# An antibody interface on a TonB-dependent receptor

The target is a TonB-dependent receptor from Chromatiaceae, possibly a single domain of it: MNTSTLIRIAAALLLAATLSNTQAASALQELAAADASFKYSAERDLWVQISAYDREGAPADLRTVEILEALNADGNETRVLERGLTDATGSFERKVRVPAATKQLTVRVGVLGITNTVTMNLDAGGTLTHTFE

The starting binder is an antibody Fv with a heavy chain (HC) and a light chain (LC): VH: DVQLQESGPSLVKPSQTLSLTCSVTGDSITSYNWSWIRKFPGNRLEYMGFVTTDDDTFYNPSLKSRISITRDTSKNQYYLDLNSVTTEDTATYYCANRTGVYWGQGTLVTVSA VL: DIVLTQSPATLSVTPGNSVSLSCRASQSIGSTLHWYQQKSHESPRLLIKYATRLQSGIPSRFSGSGSGTDFTLSINSVETEDFGMYFCQQSLNVLPTFGGGTKLEIK

Predicted complex (target, then binder):
Amino acid sequence: MNTSTLIRIAAALLLAATLSNTQAASALQELAAADASFKYSAERDLWVQISAYDREGAPADLRTVEILEALNADGNETRVLERGLTDATGSFERKVRVPAATKQLTVRVGVLGITNTVTMNLDAGGTLTHTFE
Amino acid sequence: DVQLQESGPSLVKPSQTLSLTCSVTGDSITSYNWSWIRKFPGNRLEYMGFVTTDDDTFYNPSLKSRISITRDTSKNQYYLDLNSVTTEDTATYYCANRTGVYWGQGTLVTVSA
Amino acid sequence: DIVLTQSPATLSVTPGNSVSLSCRASQSIGSTLHWYQQKSHESPRLLIKYATRLQSGIPSRFSGSGSGTDFTLSINSVETEDFGMYFCQQSLNVLPTFGGGTKLEIK
Repeated sequence: MNTSTLIRIAAALLLAATLSNTQAASALQELAAADASFKYSAERDLWVQISAYDREGAPADLRTVEILEALNADGNETRVLERGLTDATGSFERKVRVPAATKQLTVRVGVLGITNTVTMNLDAGGTLTHTFE
Repeated sequence: DVQLQESGPSLVKPSQTLSLTCSVTGDSITSYNWSWIRKFPGNRLEYMGFVTTDDDTFYNPSLKSRISITRDTSKNQYYLDLNSVTTEDTATYYCANRTGVYWGQGTLVTVSA
Repeated sequence: DIVLTQSPATLSVTPGNSVSLSCRASQSIGSTLHWYQQKSHESPRLLIKYATRLQSGIPSRFSGSGSGTDFTLSINSVETEDFGMYFCQQSLNVLPTFGGGTKLEIK
């Protein structure tokens, strides 16, 4: 459940605490409808293009790829947004939904002997591209 | 080894739907994102669109109202449907994986009355 | 839309000599530029990924350079099997686009 949804739920509960039962039910109903409409604008699609090669320079076939979002400023609490495997060409390419406010993502591949983690800033563009080698 | 083969009609009349099949062998279709690309007379290449392992589709805006790319994982095939064709759709059509490592041989489709 | 302009349109070369083919993007695409070869009656063949990475099985006489807007494919000591069309492709956009191609022909 994203932060926008939690804020709206908290607002609905606070409003309910200050109104009669009938007023609270109506207010919650209106907030739920607004939340559904707003939810679609609070996320965006990101096209992720990852290539991976092992230490020997061969395509890293069937290796894990994780797309991570930091949950705090230090980055020591993370959420996995997407997880999958590279294909035989060493590629992992996915559409990933992210919170619209996301500024940074970390990508990690399950390949030993290389630099296997990168943190990248997102701009207004819709694509995140990186080659691990 | 992954191999791709296009099949379908070589001649289509204007206003009809062009339907092509790409048959994939050597690996599961679920392992790759799959594209259709065409080459016009005069050697111009156009990326038509692709379908992902999650069945998301991305289409060239110039074709968006006319194009559909679908998969059948039980047959290990994916498909191109291009509606309302004109003579300007005459081209050699290729299937390929999105990273461009694997390609079919191509099939010439002529749109003519 | 990102437009890729390839030059020259046709390049005549004697086998054994070296050549460079240009691809220019209408806006910066970083290194998301790929090179393909297509010989007569064949499918495109990936040569170079991400501006500089030689694809497996491609001879080392092929190399790529550049970033941003200006990219070059170099063929050191052209061989008779190298004649044909060369295309660049960008993948900064989710839907890739191709350049117009350079025809490499025997002089």

The site spans several target strands and adjoining loops. At the start, the HC meets target Trp47, Gln49, Asp87 to Thr89, Glu93 and Lys95, while the LC shares Trp47 and Gln49 and reaches Tyr53, Thr127, Thr129 and Glu133. Numbering is sequential along each chain, and residues without an HC or LC label belong to the target.

All structures and outcomes here are computed, and no binding was measured. Each trial is compared with the reference, the best design up to that point.

## The light-chain rim

Trial 1 is LC Thr52Ser + LC Arg53Lys, both in CDR-L2. The threonine makes no steady contact, while the arginine lies against Tyr53 and forms a salt bridge with Glu133. Predicted binding is about the same, and the reference stands. Lysine keeps both interactions, as suits another long cation, and serine stays free of the target. LC Tyr50 loses contact with Thr129.

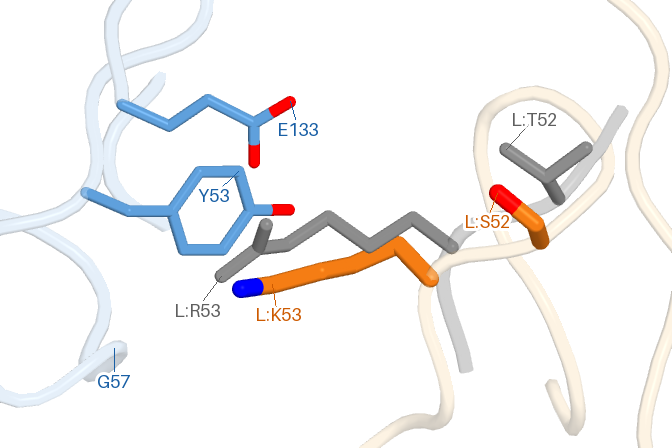
LC Arg53Lys + LC Thr52Ser near target Tyr53, Gly57 and Glu133, with old side chains gray, new ones orange and target residues blue. These views use one predicted model apiece and draw its polar contacts as dashes; the text goes by what most predictions agree on, which may be fewer bonds.

Trial 2 makes LC Gly30Asn + LC Asn93Leu. The CDR-L1 glycine has no lasting contact, and the CDR-L3 asparagine only grazes Thr127. This variant is predicted to bind better and becomes the reference. Neither new residue steadily engages the target, and LC Tyr50 again leaves Thr129, so the contacts do not explain the gain.

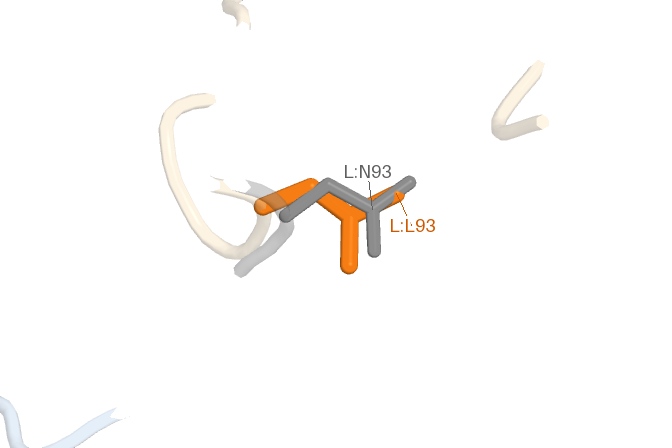
LC Asn93Leu, with no target residue close enough to draw.

## The heavy-chain face

Trial 3 pairs HC Asn33Arg + LC Gln55Ile. The CDR-H1 asparagine hydrogen-bonds to the Glu93 backbone, and the glutamine brushes Tyr53. The model predicts far worse binding, and both swaps are dropped. Arginine gains a salt bridge with Glu93 and a hydrogen bond to Ser91, while isoleucine makes no steady contact. However, HC Thr52 and HC Arg98 lose their packing on Trp47, and HC Phe58 leaves Lys95. The long arginine may unsettle its neighbors, although the LC swap could also contribute.

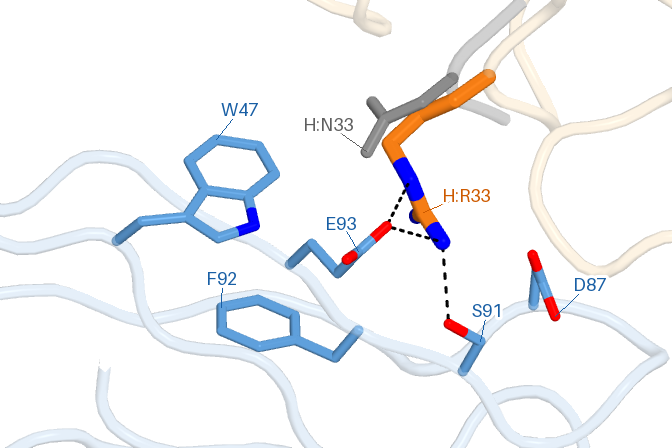
HC Asn33Arg among target Trp47, Asp87, Ser91, Phe92 and Glu93.

Trial 4 alters CDR-H2 with HC Asp55Gly + HC Phe58Asp. The original aspartate is uninvolved, whereas the phenylalanine rests on Trp47 and Lys95. Predicted binding hardly moves, so the reference remains. Neither replacement holds a contact. The ring appears dispensable in this pairing, perhaps because other residues also cover Trp47.

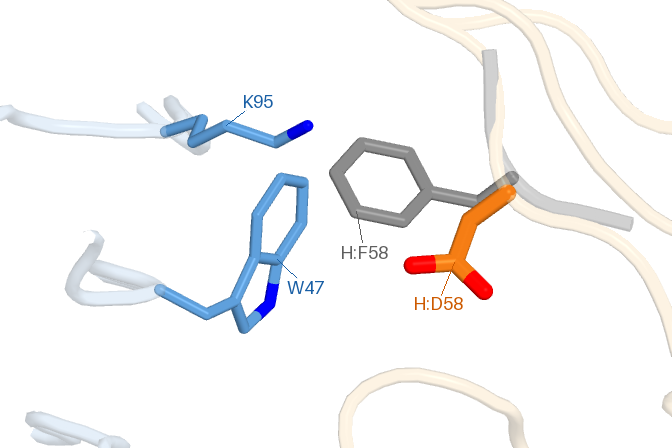
HC Phe58Asp beside target Trp47 and Lys95.

In trial 5, HC Asn33Ser + HC Phe50Tyr replaces the hydrogen-bond partner of the Glu93 backbone and a CDR-H2 ring lying on Trp47. The pair is predicted to bind far worse and is discarded. The complex is too uncertain for contacts to be read. Serine may be too short to reach the backbone, or the tyrosine hydroxyl may fit poorly beside Trp47.

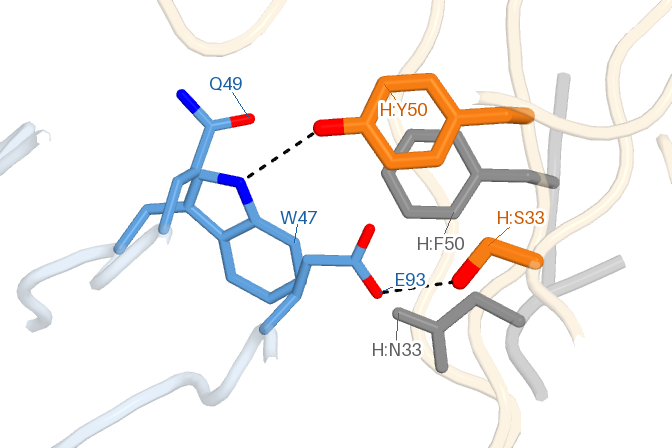
HC Phe50Tyr + HC Asn33Ser with target Trp47, Gln49 and Glu93.

Trial 6 introduces HC Asp56Tyr + HC Tyr102Gln. The aspartate lies against Lys95 and forms a salt bridge with it, and the CDR-H3 tyrosine touches Thr89. Binding is expected to be far worse, leaving the reference in place. No reliable binding geometry emerges. Added bulk beside Lys95 or the loss of a ring that supports CDR-H3 could be responsible.

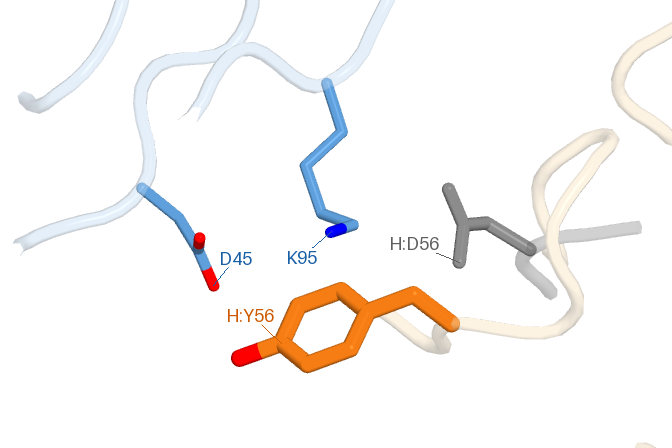
HC Asp56Tyr near target Asp45 and Lys95.

## The flanks at Asp87 and Glu133

Trial 7 combines HC Ser31Pro + LC Arg53Asp. The serine skims Asp87, and the arginine engages Tyr53 and Glu133. This design is predicted to bind far worse and is set aside. The model cannot place it with confidence. Aspartate would plausibly repel Glu133, and proline could distort CDR-H1.

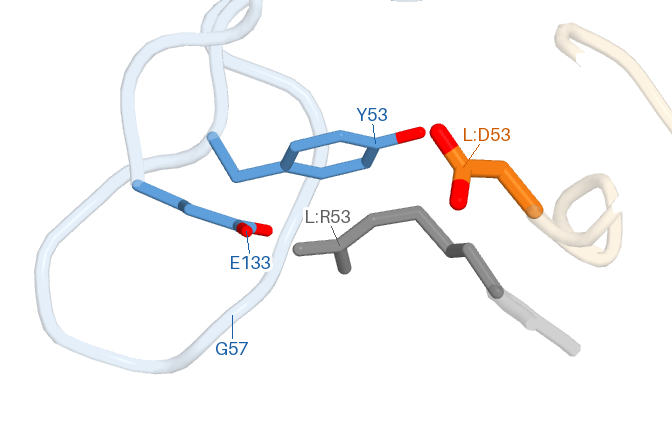
LC Arg53Asp with target Tyr53, Gly57 and Glu133.

Trial 8 tests HC Tyr32Glu + LC Thr32Asn. The tyrosine covers Asp87 and Ala88, while the CDR-L1 threonine makes only glancing contact with Thr129. Far worse binding is predicted, and neither swap is kept. The binding orientation is again uncertain. Replacing a ring with an acid beside Asp87 is a likely cause, though the two swaps are not separated.

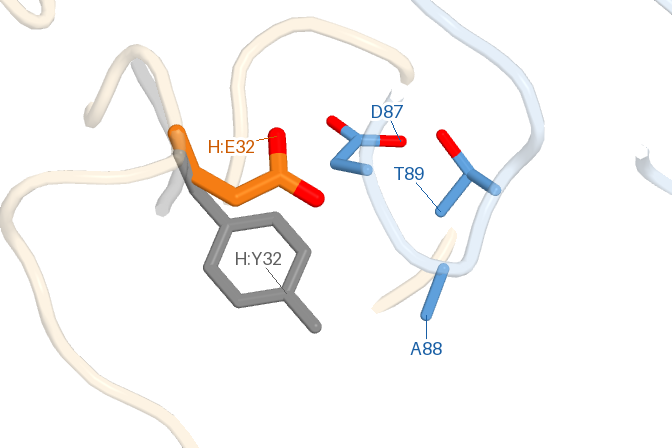
HC Tyr32Glu, laid onto the earlier design's pose, beside target Asp87, Ala88 and Thr89.

## The central strands and their margins

Trial 9 makes LC Thr32Tyr + LC Pro96Arg. The threonine scarcely reaches Thr129, and the CDR-L3 proline has no steady partner. The result is predicted to bind better and takes over as the reference. Tyrosine lies on Thr129 and hydrogen-bonds to both the backbone and side chain of Thr131, while arginine hydrogen-bonds to Gln49. Both longer side chains probably span gaps that the old ones left open. Elsewhere, HC Asp54 gains contact with Arg94 and LC Tyr50 with Tyr53, while the salt bridge from HC Asp56 to Lys95 is among the contacts lost.

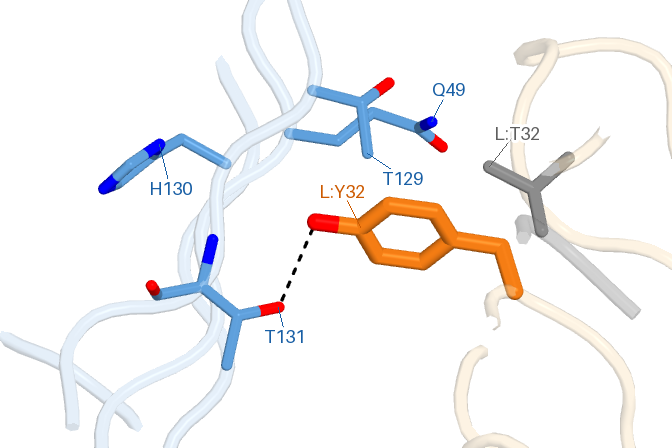
LC Thr32Tyr with target Gln49, Thr129, His130 and Thr131.

Trial 10 is HC Thr52Ser + HC Tyr102Phe. The threonine sits against Trp47, and the tyrosine by now lacks a steady contact. Predicted binding is better, and both swaps enter the reference. Serine only brushes Trp47, phenylalanine stays off the target, and HC Asp56 now packs against Trp47. Removing a methyl group may let CDR-H2 settle differently, but the share of each swap is unknown.

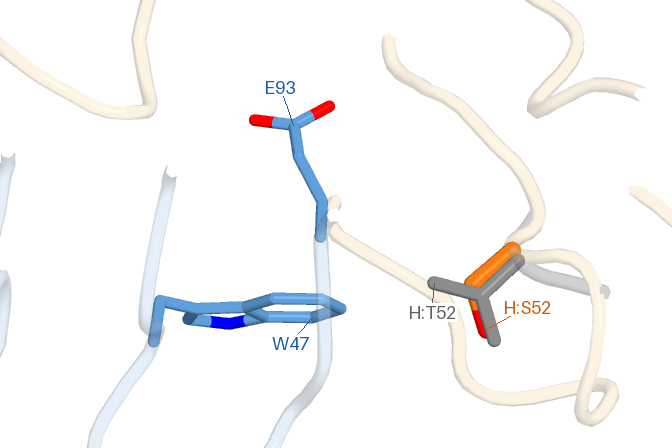
HC Thr52Ser near target Trp47 and Glu93.

Trial 11 exchanges two arginines through LC Arg53Leu + LC Arg96Lys. In this reference, the first contacts Tyr53, the Gly57 backbone and Glu133. The second hydrogen-bonds to Gln49 and forms a salt bridge with Glu93. The variant is predicted to bind about equally well and is not adopted. Leucine keeps only the Tyr53 packing, and lysine holds no contact. Neither salt bridge seems essential, possibly because Glu133 is exposed to water and HC Arg98 also serves Glu93.

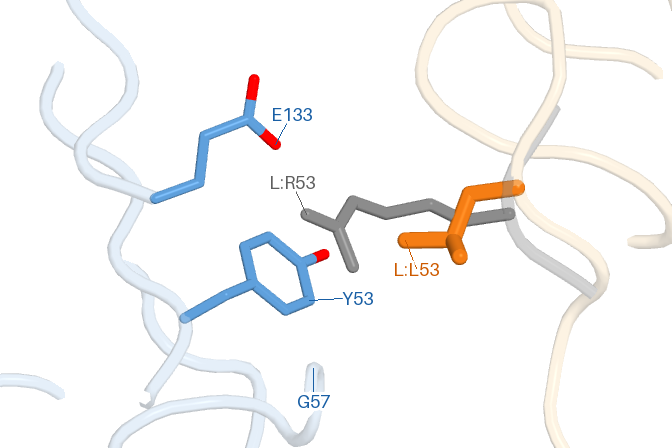
LC Arg53Leu beside target Tyr53, Gly57 and Glu133.

Trial 12 applies LC Tyr32Phe + LC Leu92Asn. Both old side chains lie on Thr129; the tyrosine also hydrogen-bonds to Thr131, and the leucine backbone to Gln49 and Thr129. There is no clear change in predicted binding, and the reference holds. Phenylalanine keeps the packing without the Thr131 bonds, while asparagine retains only the backbone bond to Thr129. The ring at LC 32 may therefore matter more than its hydroxyl.

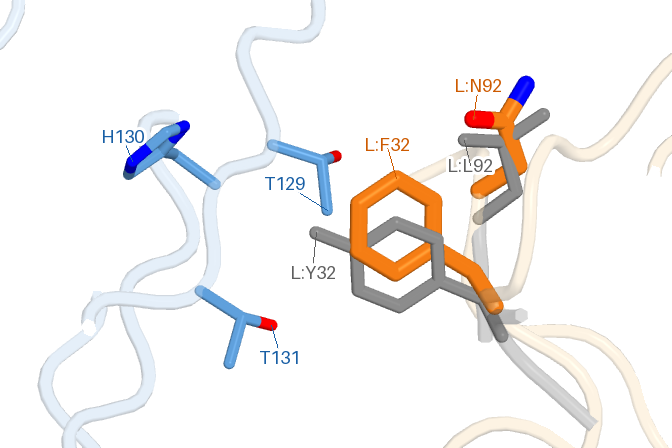
LC Tyr32Phe + LC Leu92Asn against target Thr129, His130 and Thr131.

Trial 13 changes CDR-L3 with LC Val94Pro + LC Arg96Phe. Valine touches Trp47, and arginine pairs with Gln49 and Glu93. The design is predicted to bind far worse and is rejected. Proline contacts Trp47, Gln49 and Thr127, and phenylalanine lies on Gln49. Since lysine was tolerated at LC 96 without the arginine's bonds, their loss alone is an unlikely explanation. A bulky nonpolar ring in this polar spot, or a loop constrained by proline, fits better.

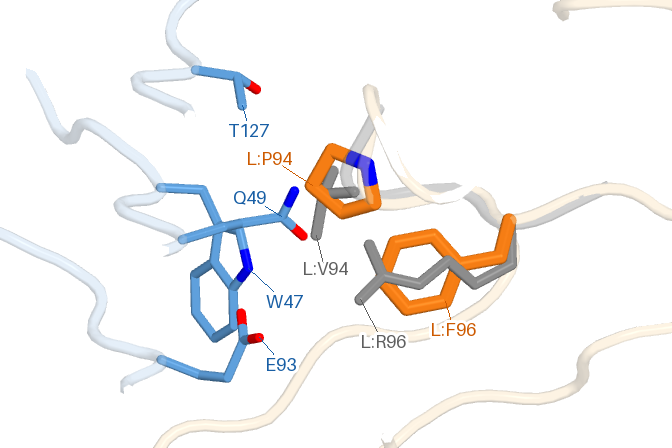
LC Val94Pro + LC Arg96Phe among target Trp47, Gln49, Glu93 and Thr127.

Trial 14 brings HC Tyr32Gln + HC Phe50Lys, replacing the rings on Asp87 and Ala88 and on Trp47, respectively. Predicted binding is worse, so the reference is retained. Glutamine contacts Thr89 instead, and lysine keeps the Trp47 packing while adding a salt bridge with Glu93. New hydrogen bonds form to Ala88, Glu93 and Lys95, but those from HC Thr53 to Arg94, HC Arg98 to Gln49 and HC Thr99 to Thr89 disappear. Flexible polar side chains may seat the HC less well than the rings do.

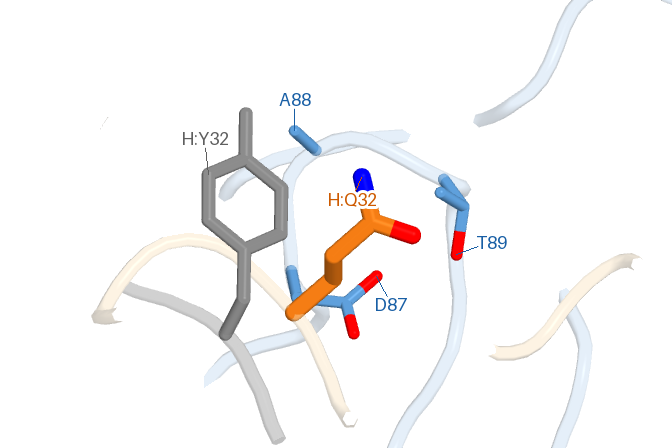
HC Tyr32Gln near target Asp87, Ala88 and Thr89.

## The interface as a whole

The best design comes from trial 10 and carries HC Thr52Ser + HC Tyr102Phe + LC Gly30Asn + LC Thr32Tyr + LC Asn93Leu + LC Pro96Arg. It is predicted to bind far better than the start, with a confidently modelled interface.

Its sequence is: VH: DVQLQESGPSLVKPSQTLSLTCSVTGDSITSYNWSWIRKFPGNRLEYMGFVSTDDDTFYNPSLKSRISITRDTSKNQYYLDLNSVTTEDTATYYCANRTGVFWGQGTLVTVSA VL: DIVLTQSPATLSVTPGNSVSLSCRASQSINSYLHWYQQKSHESPRLLIKYATRLQSGIPSRFSGSGSGTDFTLSINSVETEDFGMYFCQQSLLVLRTFGGGTKLEIK

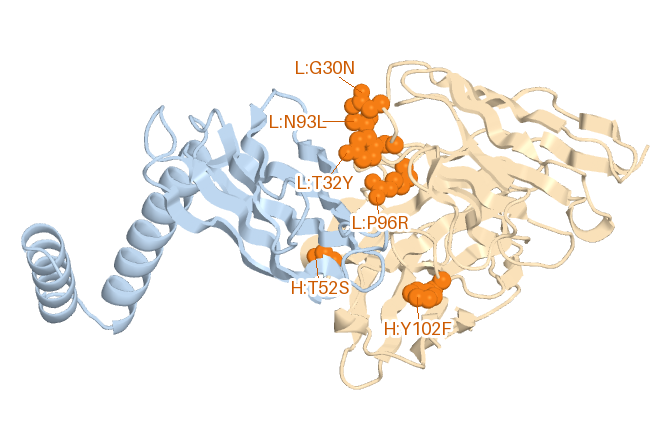
The final complex, with the target pale blue, the binder pale orange and side chains that differ from the start as orange spheres.

The predictions favor nonpolar cover for Trp47 from HC Phe50 and LC Val94, with polar partners for Gln49 and Glu93 from HC Arg98 and LC Arg96, where lysine is also tolerated. Around this center, they favor rings at HC 32 over Asp87 and Ala88, at LC 32 over Thr129 and at LC 50 over Ser51 and Tyr53. HC Thr53 and HC Asp54 engage Arg94, while HC Thr99 and HC Val101 meet Thr89. A small serine suits HC 52, and LC 53 accepts arginine, lysine or leucine against Tyr53.

Because swaps came in pairs, the cautions are inferences. The predictions favor keeping HC Asn33, HC Phe50, HC Asp56 and a ring at HC 102. They argue against acids facing Asp87 or Glu133, a nonpolar ring at LC 96, and prolines at HC 31 or LC 94. An extra salt bridge to Glu93 is not favored when it comes at the cost of neighboring contacts.